# Designing a minibinder against a DUF3795 domain-containing protein

The target is a DUF3795 domain-containing protein from Thermotogae.

Target sequence: MRAYCGIDCFRCPVYIATVNNDDKLREETAKKWSKEINLEITAKDLVCYGCKSSQTWKMCRDCPFVKCCKGKGLDNCGECDSYPCAEINKFLKNLPEESAFLDQVHKQRFPD

Starting binder: PSEREIIAELLKELIELAEEVGDPSLAHYAVHYVLFKPKEDDYIIEELREFVRELKEKKKKLQ

A model of the two together, with the target as the first chain:
């Protein structure tokens, strides 16, 4: 549902196409994303059950937030007492919805 | 070139640099910026250029 880094999987077309087995959306997403990130992406590349699963899109396989959160036993970066760290700040700088979600998680976990 | 074309070229360069230096973090961040950011946000180009500069510096230290 929410990734370790705050991205909402229910808004991700790769996740939606994977859990719904929607080949049309997978093909449309492959065309759109190939242009946006200048890579050859085919529909068969776009499989993701969320970053908490064992099957993610290949661009996510080396995600530092997945490795860090799993090593600390956290459900997302907002649960970390050091949030927001230097790395998550680099990631969230231009992602305001994801930042707001993790900020709220952190405030609930560590109320002051 | 359009802003979308500039962004696409910077992402390609970032991905290639990340592979060369063995550090995928900044390319990972940049790809997710572009895929999930609000579309009318022009300051992302300068952020991508900063990531490119950071990886180029890391590449120079490997040489």
């Amino acid at each position: 549902m929410r990734a370790y880094c705050g991205i909402d999987c229910f808004r991700c077309p790769v996740y939606i196409a994977t859990v719904n087995n929607d080949d049309k959306l997978r093909e449309e997403t492959a065309k759109k994303w190939s242009k946006e990130i200048n890579l050859e992406i085919t529909a068969k590349d776009l499989v993701c059950y969320g970053c908490k699963s064992s099957q993610t899109w290949k661009m996510c396989r080396d995600c530092p937030f997945v490795k860090c959160c799993k090593g600390k036993g956290l459900d997302n970066c907002g649960e970390c007492d050091s949030y927001p760290c230097a790395e998550i700040n680099k990631f969230l700088k231009n992602l305001p919805e994801e930042s707001a979600f993790l900020d709220q998680v952190h405030k609930q976990r560590f109320p002051d | 070139p359009s802003e979308r074309e500039i962004i696409a070229e910077l992402l390609k360069e970032l991905i290639e640099l990340a592979e060369e230096v063995g550090d995928p973090s900044l390319a990972h961040y940049a790809v997710h910026y572009v895929l999930f950011k609000p579309k009318e946000d022009d300051y992302i180009i300068e952020e991508l250029r900063e990531f490119v500069r950071e990886l180029k510096e890391k590449k120079k230290k490997l040489q």

Every structure here is computed, and every outcome reflects how a prediction model rates the interface, not a measurement.

## Helix 2 and the following loop

What does the edit P38K do in the binder's loop? It performs about the same in silico as the starting design, which remains the reference. Proline only grazes the target's N94 and P96, while lysine sits near the target's R11, a like charge, at no evident cost.

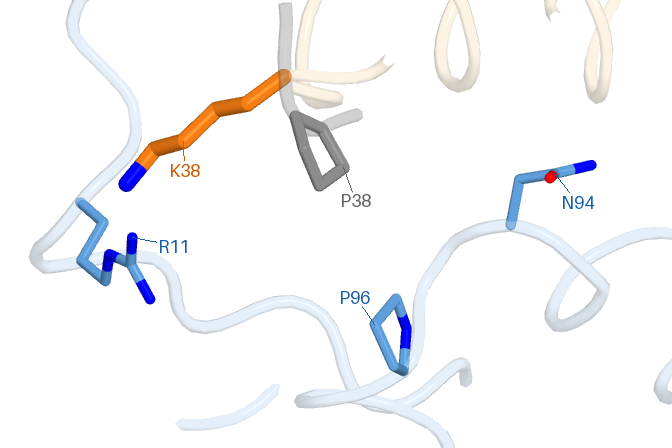
P38K, with the old side chain gray, the new one orange, and target R11, N94 and P96 blue. Only one of the repeated predictions is pictured each time, with dashes for its possible hydrogen bonds; the text goes by what most predictions agree on, which may be fewer bonds.

How does Y29V, in helix 2, compare? The design matches the reference and is not kept. Valine still rests against target F65, K90 and F91, but gives up tyrosine's contact with P64 and hydrogen bond to E87. Binder S25 now meets P64, which may compensate.

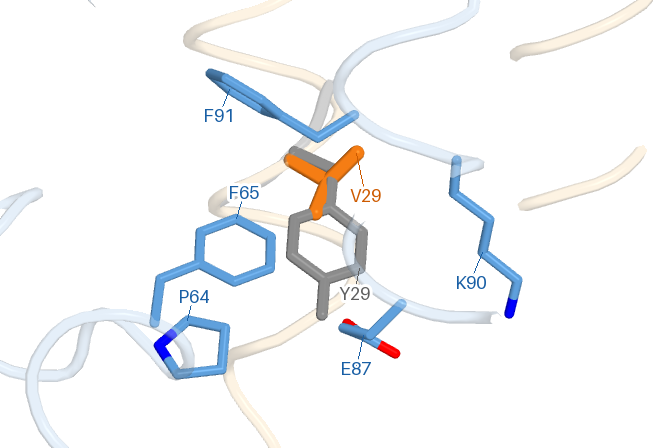
Y29V beside target P64, F65, E87, K90 and F91.

What about Y33N, one turn further along? This design outperforms the reference in silico and replaces it. Tyrosine lies against target N94 and L95; asparagine keeps both contacts and adds hydrogen bonds to the N94 side chain and the backbones of F91 and N94. Binder F36 also reaches target W33, and the loop meets N94 and P96, suggesting that a smaller residue allows closer seating.

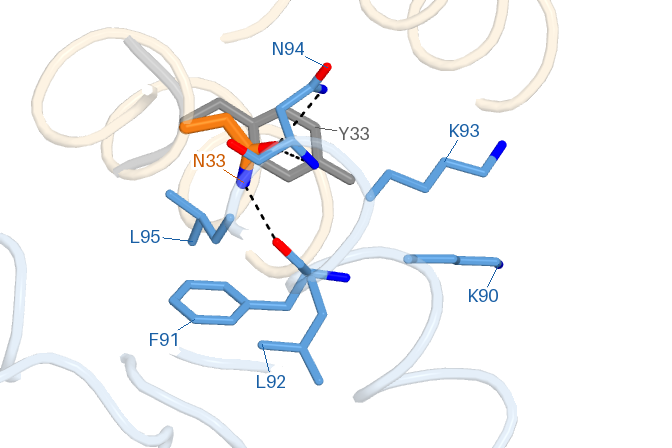
Y33N with the target stretch from K90 to L95.

How does the loop respond to P38F? The design underperforms, so proline stays. Phenylalanine trades proline's contact with target P96 for I7, R11 and L95, while binder A8, Y29 and V31 lose interactions with target N38, E87 and I37, respectively. Accommodating the ring seems to shift the binder.

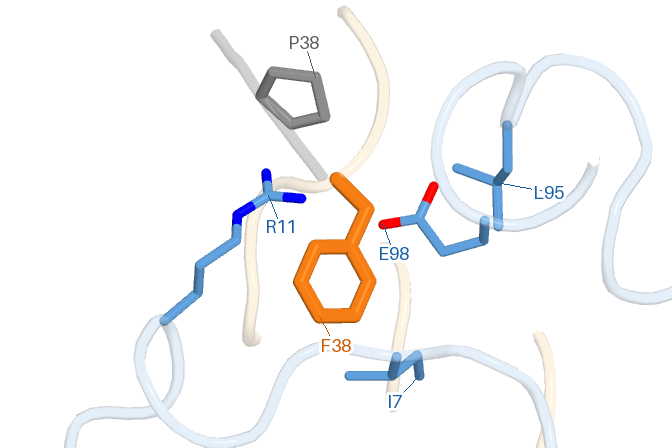
P38F near target I7, R11, L95 and E98, with the old binder laid onto the new pose.

## Around the helical bundle

What happens when V34W in helix 2 joins F51W in helix 3? The pair ties with the reference, and neither edit is retained. Both original residues only brush the target, whereas W34 hydrogen-bonds to the backbone of target E36 and W51 leans on K90. Losses elsewhere, including binder A8's hold on target N38, may offset these gains.

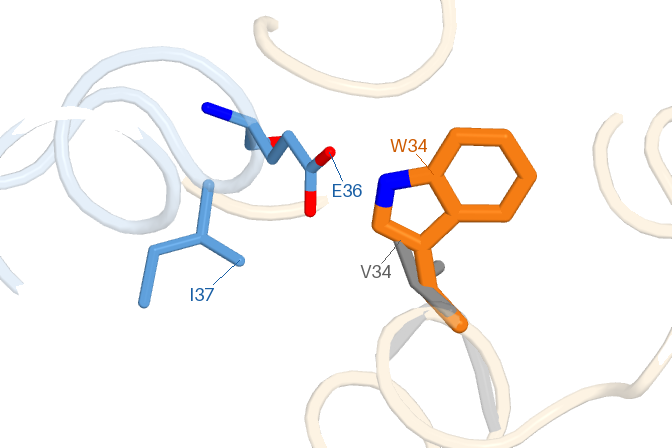
V34W beside target E36 and I37.

Does Y43P, in helix 3, make a difference? Little changes in silico, and the reference stands. Tyrosine has no consistent target contact at this stage, and proline scarcely reaches target N94, so there appears to be little at stake.

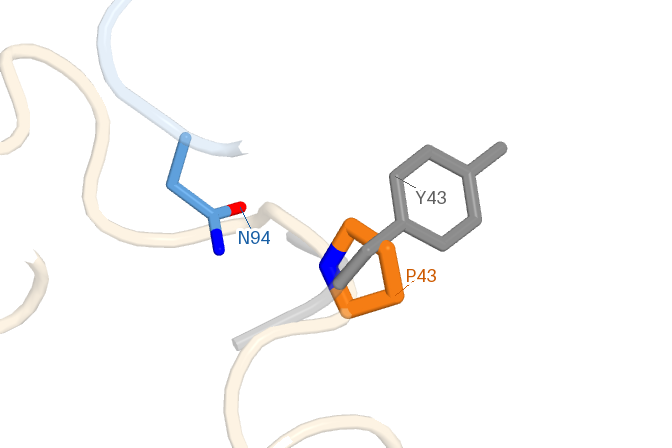
Y43P near target N94.

What follows from K12D, a charge reversal in helix 1? The design underperforms by a wide margin and is dropped. Lysine lies against target N38, but with aspartate the binder cannot be placed reliably, leaving no contacts to interpret. Aspartate's charge, short reach or poor helix propensity could each contribute.

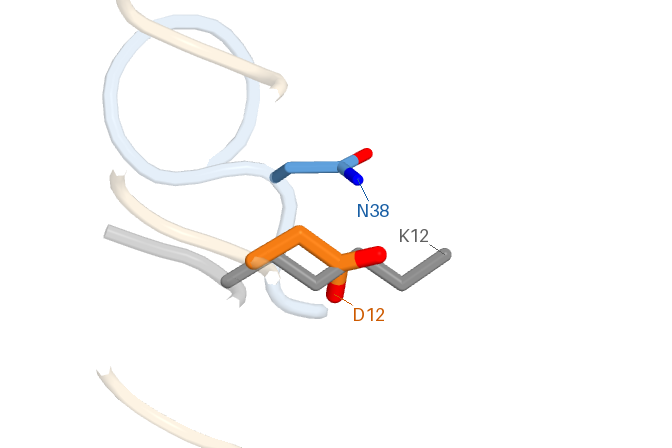
K12D with target N38.

## The loop and helix 1

How does the loop edit K37S fare? It greatly outperforms the reference in silico and is carried forward with Y33N. Serine keeps lysine's contact with target N94 and adds a hydrogen bond to its backbone, while binder K39 settles against N94 and P96. Binder N33 lets go of N94, so the short hydroxyl side chain may be taking over as the anchor there.

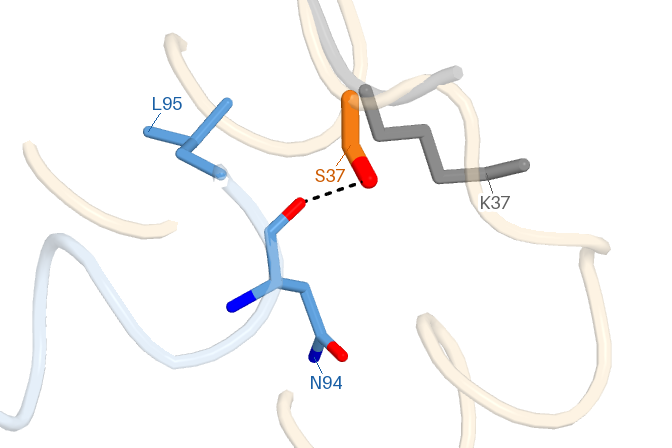
K37S beside target N94 and L95.

What is the effect of I15V in helix 1? The result is level with the reference, which keeps isoleucine. The shorter valine loses steady contact with target L39, suggesting that this packing alone contributes little.

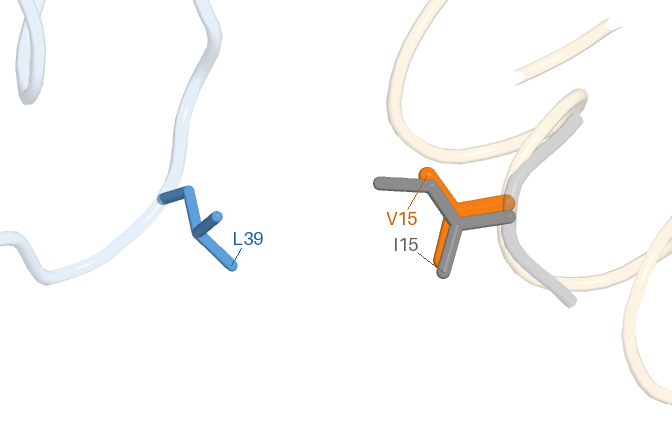
I15V near target L39.

What if S37A removes the loop serine's hydroxyl? This design underperforms, and serine stays. Alanine still touches target N94 but cannot form the side-chain hydrogen bond to its backbone, and binder K39 loses target P96. Serine's advantage therefore probably involves its hydroxyl as well as its size.

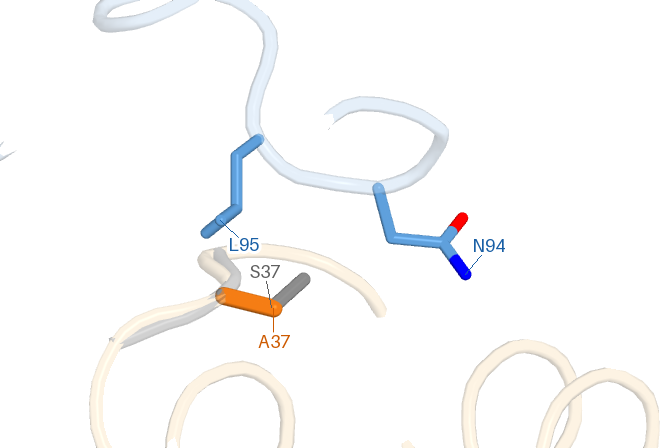
S37A beside target N94 and L95.

And K39N, further along the loop? It performs on a par with the reference and is set aside. Asparagine stays against target N94 and gains a hydrogen bond to it, but loses lysine's contact with P96, apparently an even trade.

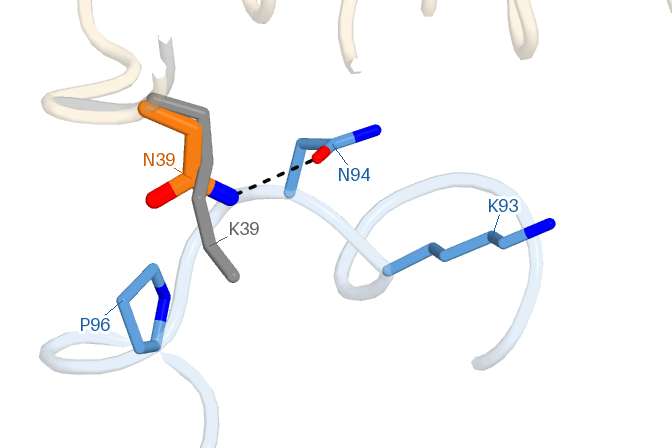
K39N with target K93, N94 and P96.

## The face of helix 2

What does F36G do to the design? It underperforms heavily in silico, so phenylalanine remains. The ring covers a hydrophobic patch formed by target I7, C12 and W33, whereas glycine merely skims L95. Uncovering that patch is the likely cost, and glycine may also loosen the helix.

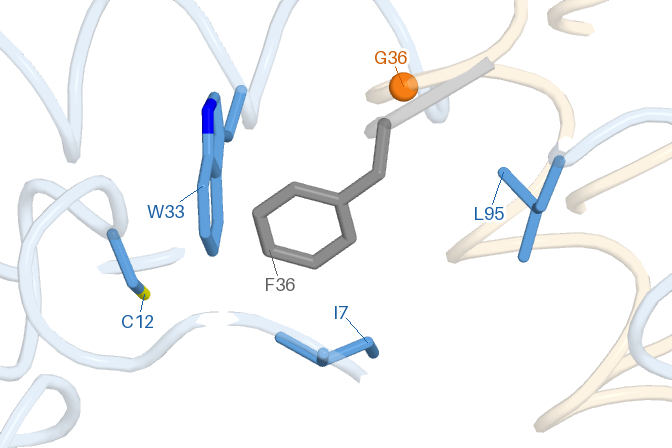
F36G with target I7, C12, W33 and L95.

Where does N33F land? It falls far below the reference and is discarded. Asparagine hydrogen-bonds to the backbone of target F91 and touches L95; phenylalanine meets N94 instead. Binder F36 loses target W33 and binder K39 loses P96, suggesting that this ring, like the original tyrosine, props the surfaces apart.

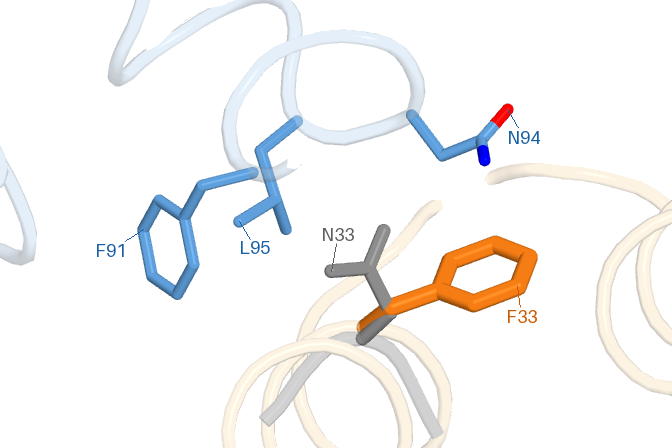
N33F beside target F91, N94 and L95.

How does Y29L compare? Leucine underperforms tyrosine by a large margin and is not adopted. It keeps target F65, K90 and F91 but loses P64 and E87, including the hydrogen bond. Valine gives up the same partners without penalty in the starting binder, so these contacts alone do not explain the result; side-chain shape or the changed reference may matter.

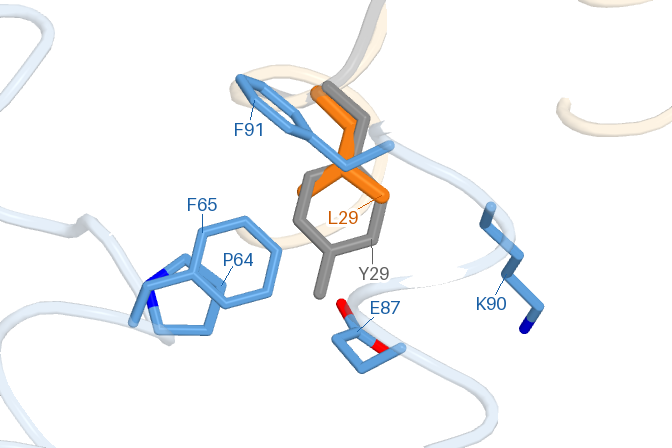
Y29L among target P64, F65, E87, K90 and F91.

What if N33G removes that position's side chain? The design is about even with the reference, which retains asparagine. Glycine loses the bond to target F91 and the contact with L95, while binder V34 and Y43 pick up target E36 and N94. Taken with the tyrosine and phenylalanine results, this suggests that avoiding bulk matters more here than hydrogen bonding.

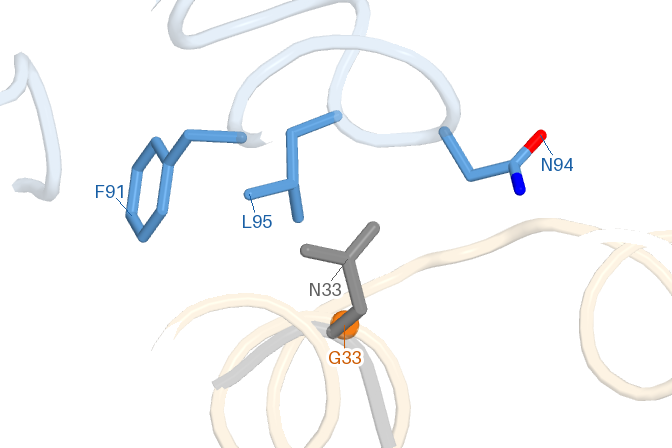
N33G beside target F91, N94 and L95.

## The edges of the interface

What comes of pairing I15R in helix 1 with S25R in helix 2? Together they outperform the reference in silico, and both are carried forward. R15 preserves isoleucine's contact with target L39 and adds hydrogen bonds to the backbones of I37 and N38. Where serine hardly reaches target P64 and E87, R25 lies against both and forms a salt bridge with E87. Arginine's long, positive side chain plausibly suits both sites, but neither edit can be credited alone.

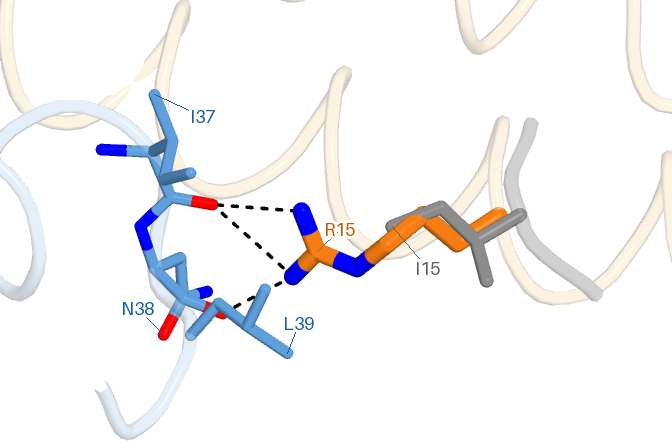
I15R with target I37, N38 and L39.

Does E47A in helix 3 change anything? The outcome is essentially unchanged, and so is the reference. Glutamate only grazes target K90, K93 and N94, while alanine rests on K93, so the negative charge appears dispensable.

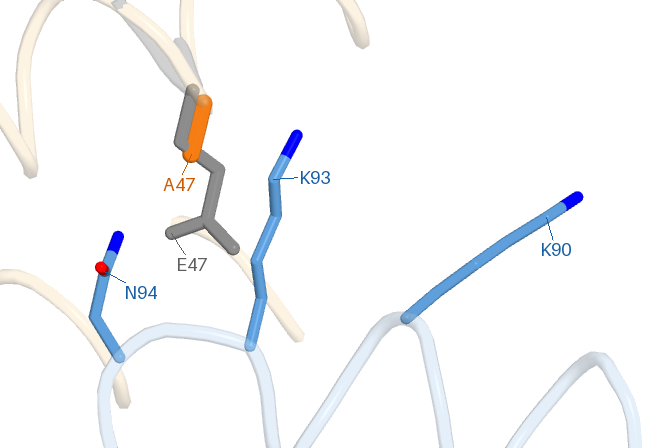
E47A near target K90, K93 and N94.

How do R15Y in helix 1 and S37G in the loop fare together? The design underperforms sharply, and neither edit is kept. Tyrosine retains target L39 and the backbone bond to I37 but loses the bond to N38. Glycine forfeits the backbone bond to target N94, and binder K39 slips off that residue. The earlier S37A result makes the missing hydroxyl a suspect, though the two effects cannot be separated.

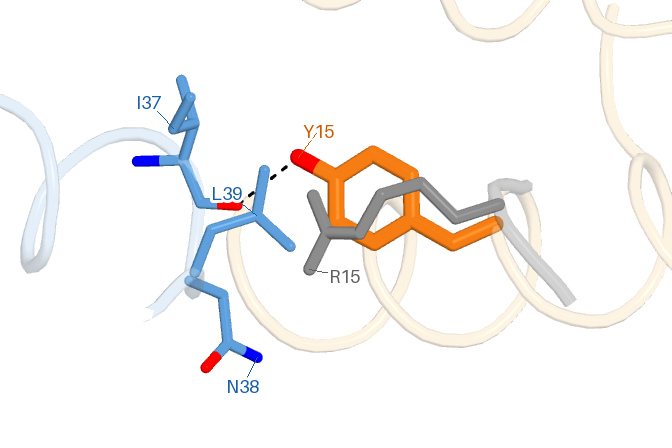
R15Y with target I37, N38 and L39.

## The whole interface

The best design carries I15R, S25R, Y33N and K37S. It far outperforms the starting binder in silico, and its interface is predicted with confidence.

Final binder: PSEREIIAELLKELRELAEEVGDPRLAHYAVHNVLFSPKEDDYIIEELREFVRELKEKKKKLQ

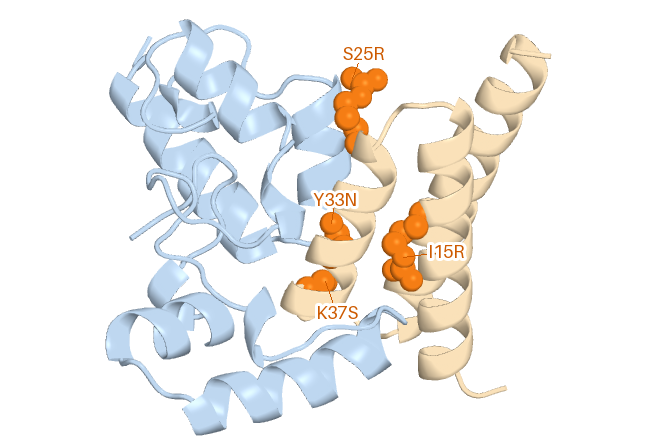
The final complex, with the target pale blue, the binder pale orange, and side chains that differ from the start as orange spheres.

The predictions favor a binder whose helix 2 covers the target's hydrophobic surface, with aromatic F36 over target I7, C12 and W33, and Y29 spanning target P64, F65 and F91 while bonding to E87. Binder H28, V31, H32 and L35 complete this face, although no edit tests them. Binder position 33 does best when small, and position 37 as a serine that bonds to the backbone of target N94. Arginines at 15 and 25 are favored as a pair, reaching the target's I37–N38 backbone and E87.

Binder positions 34, 39, 43, 47 and 51 tolerate the edits tried, without gain. The predictions disfavor aromatic rings at 33 or 38, aspartate at 12, leucine at 29, glycine at 36 and loss of the hydroxyl at 37.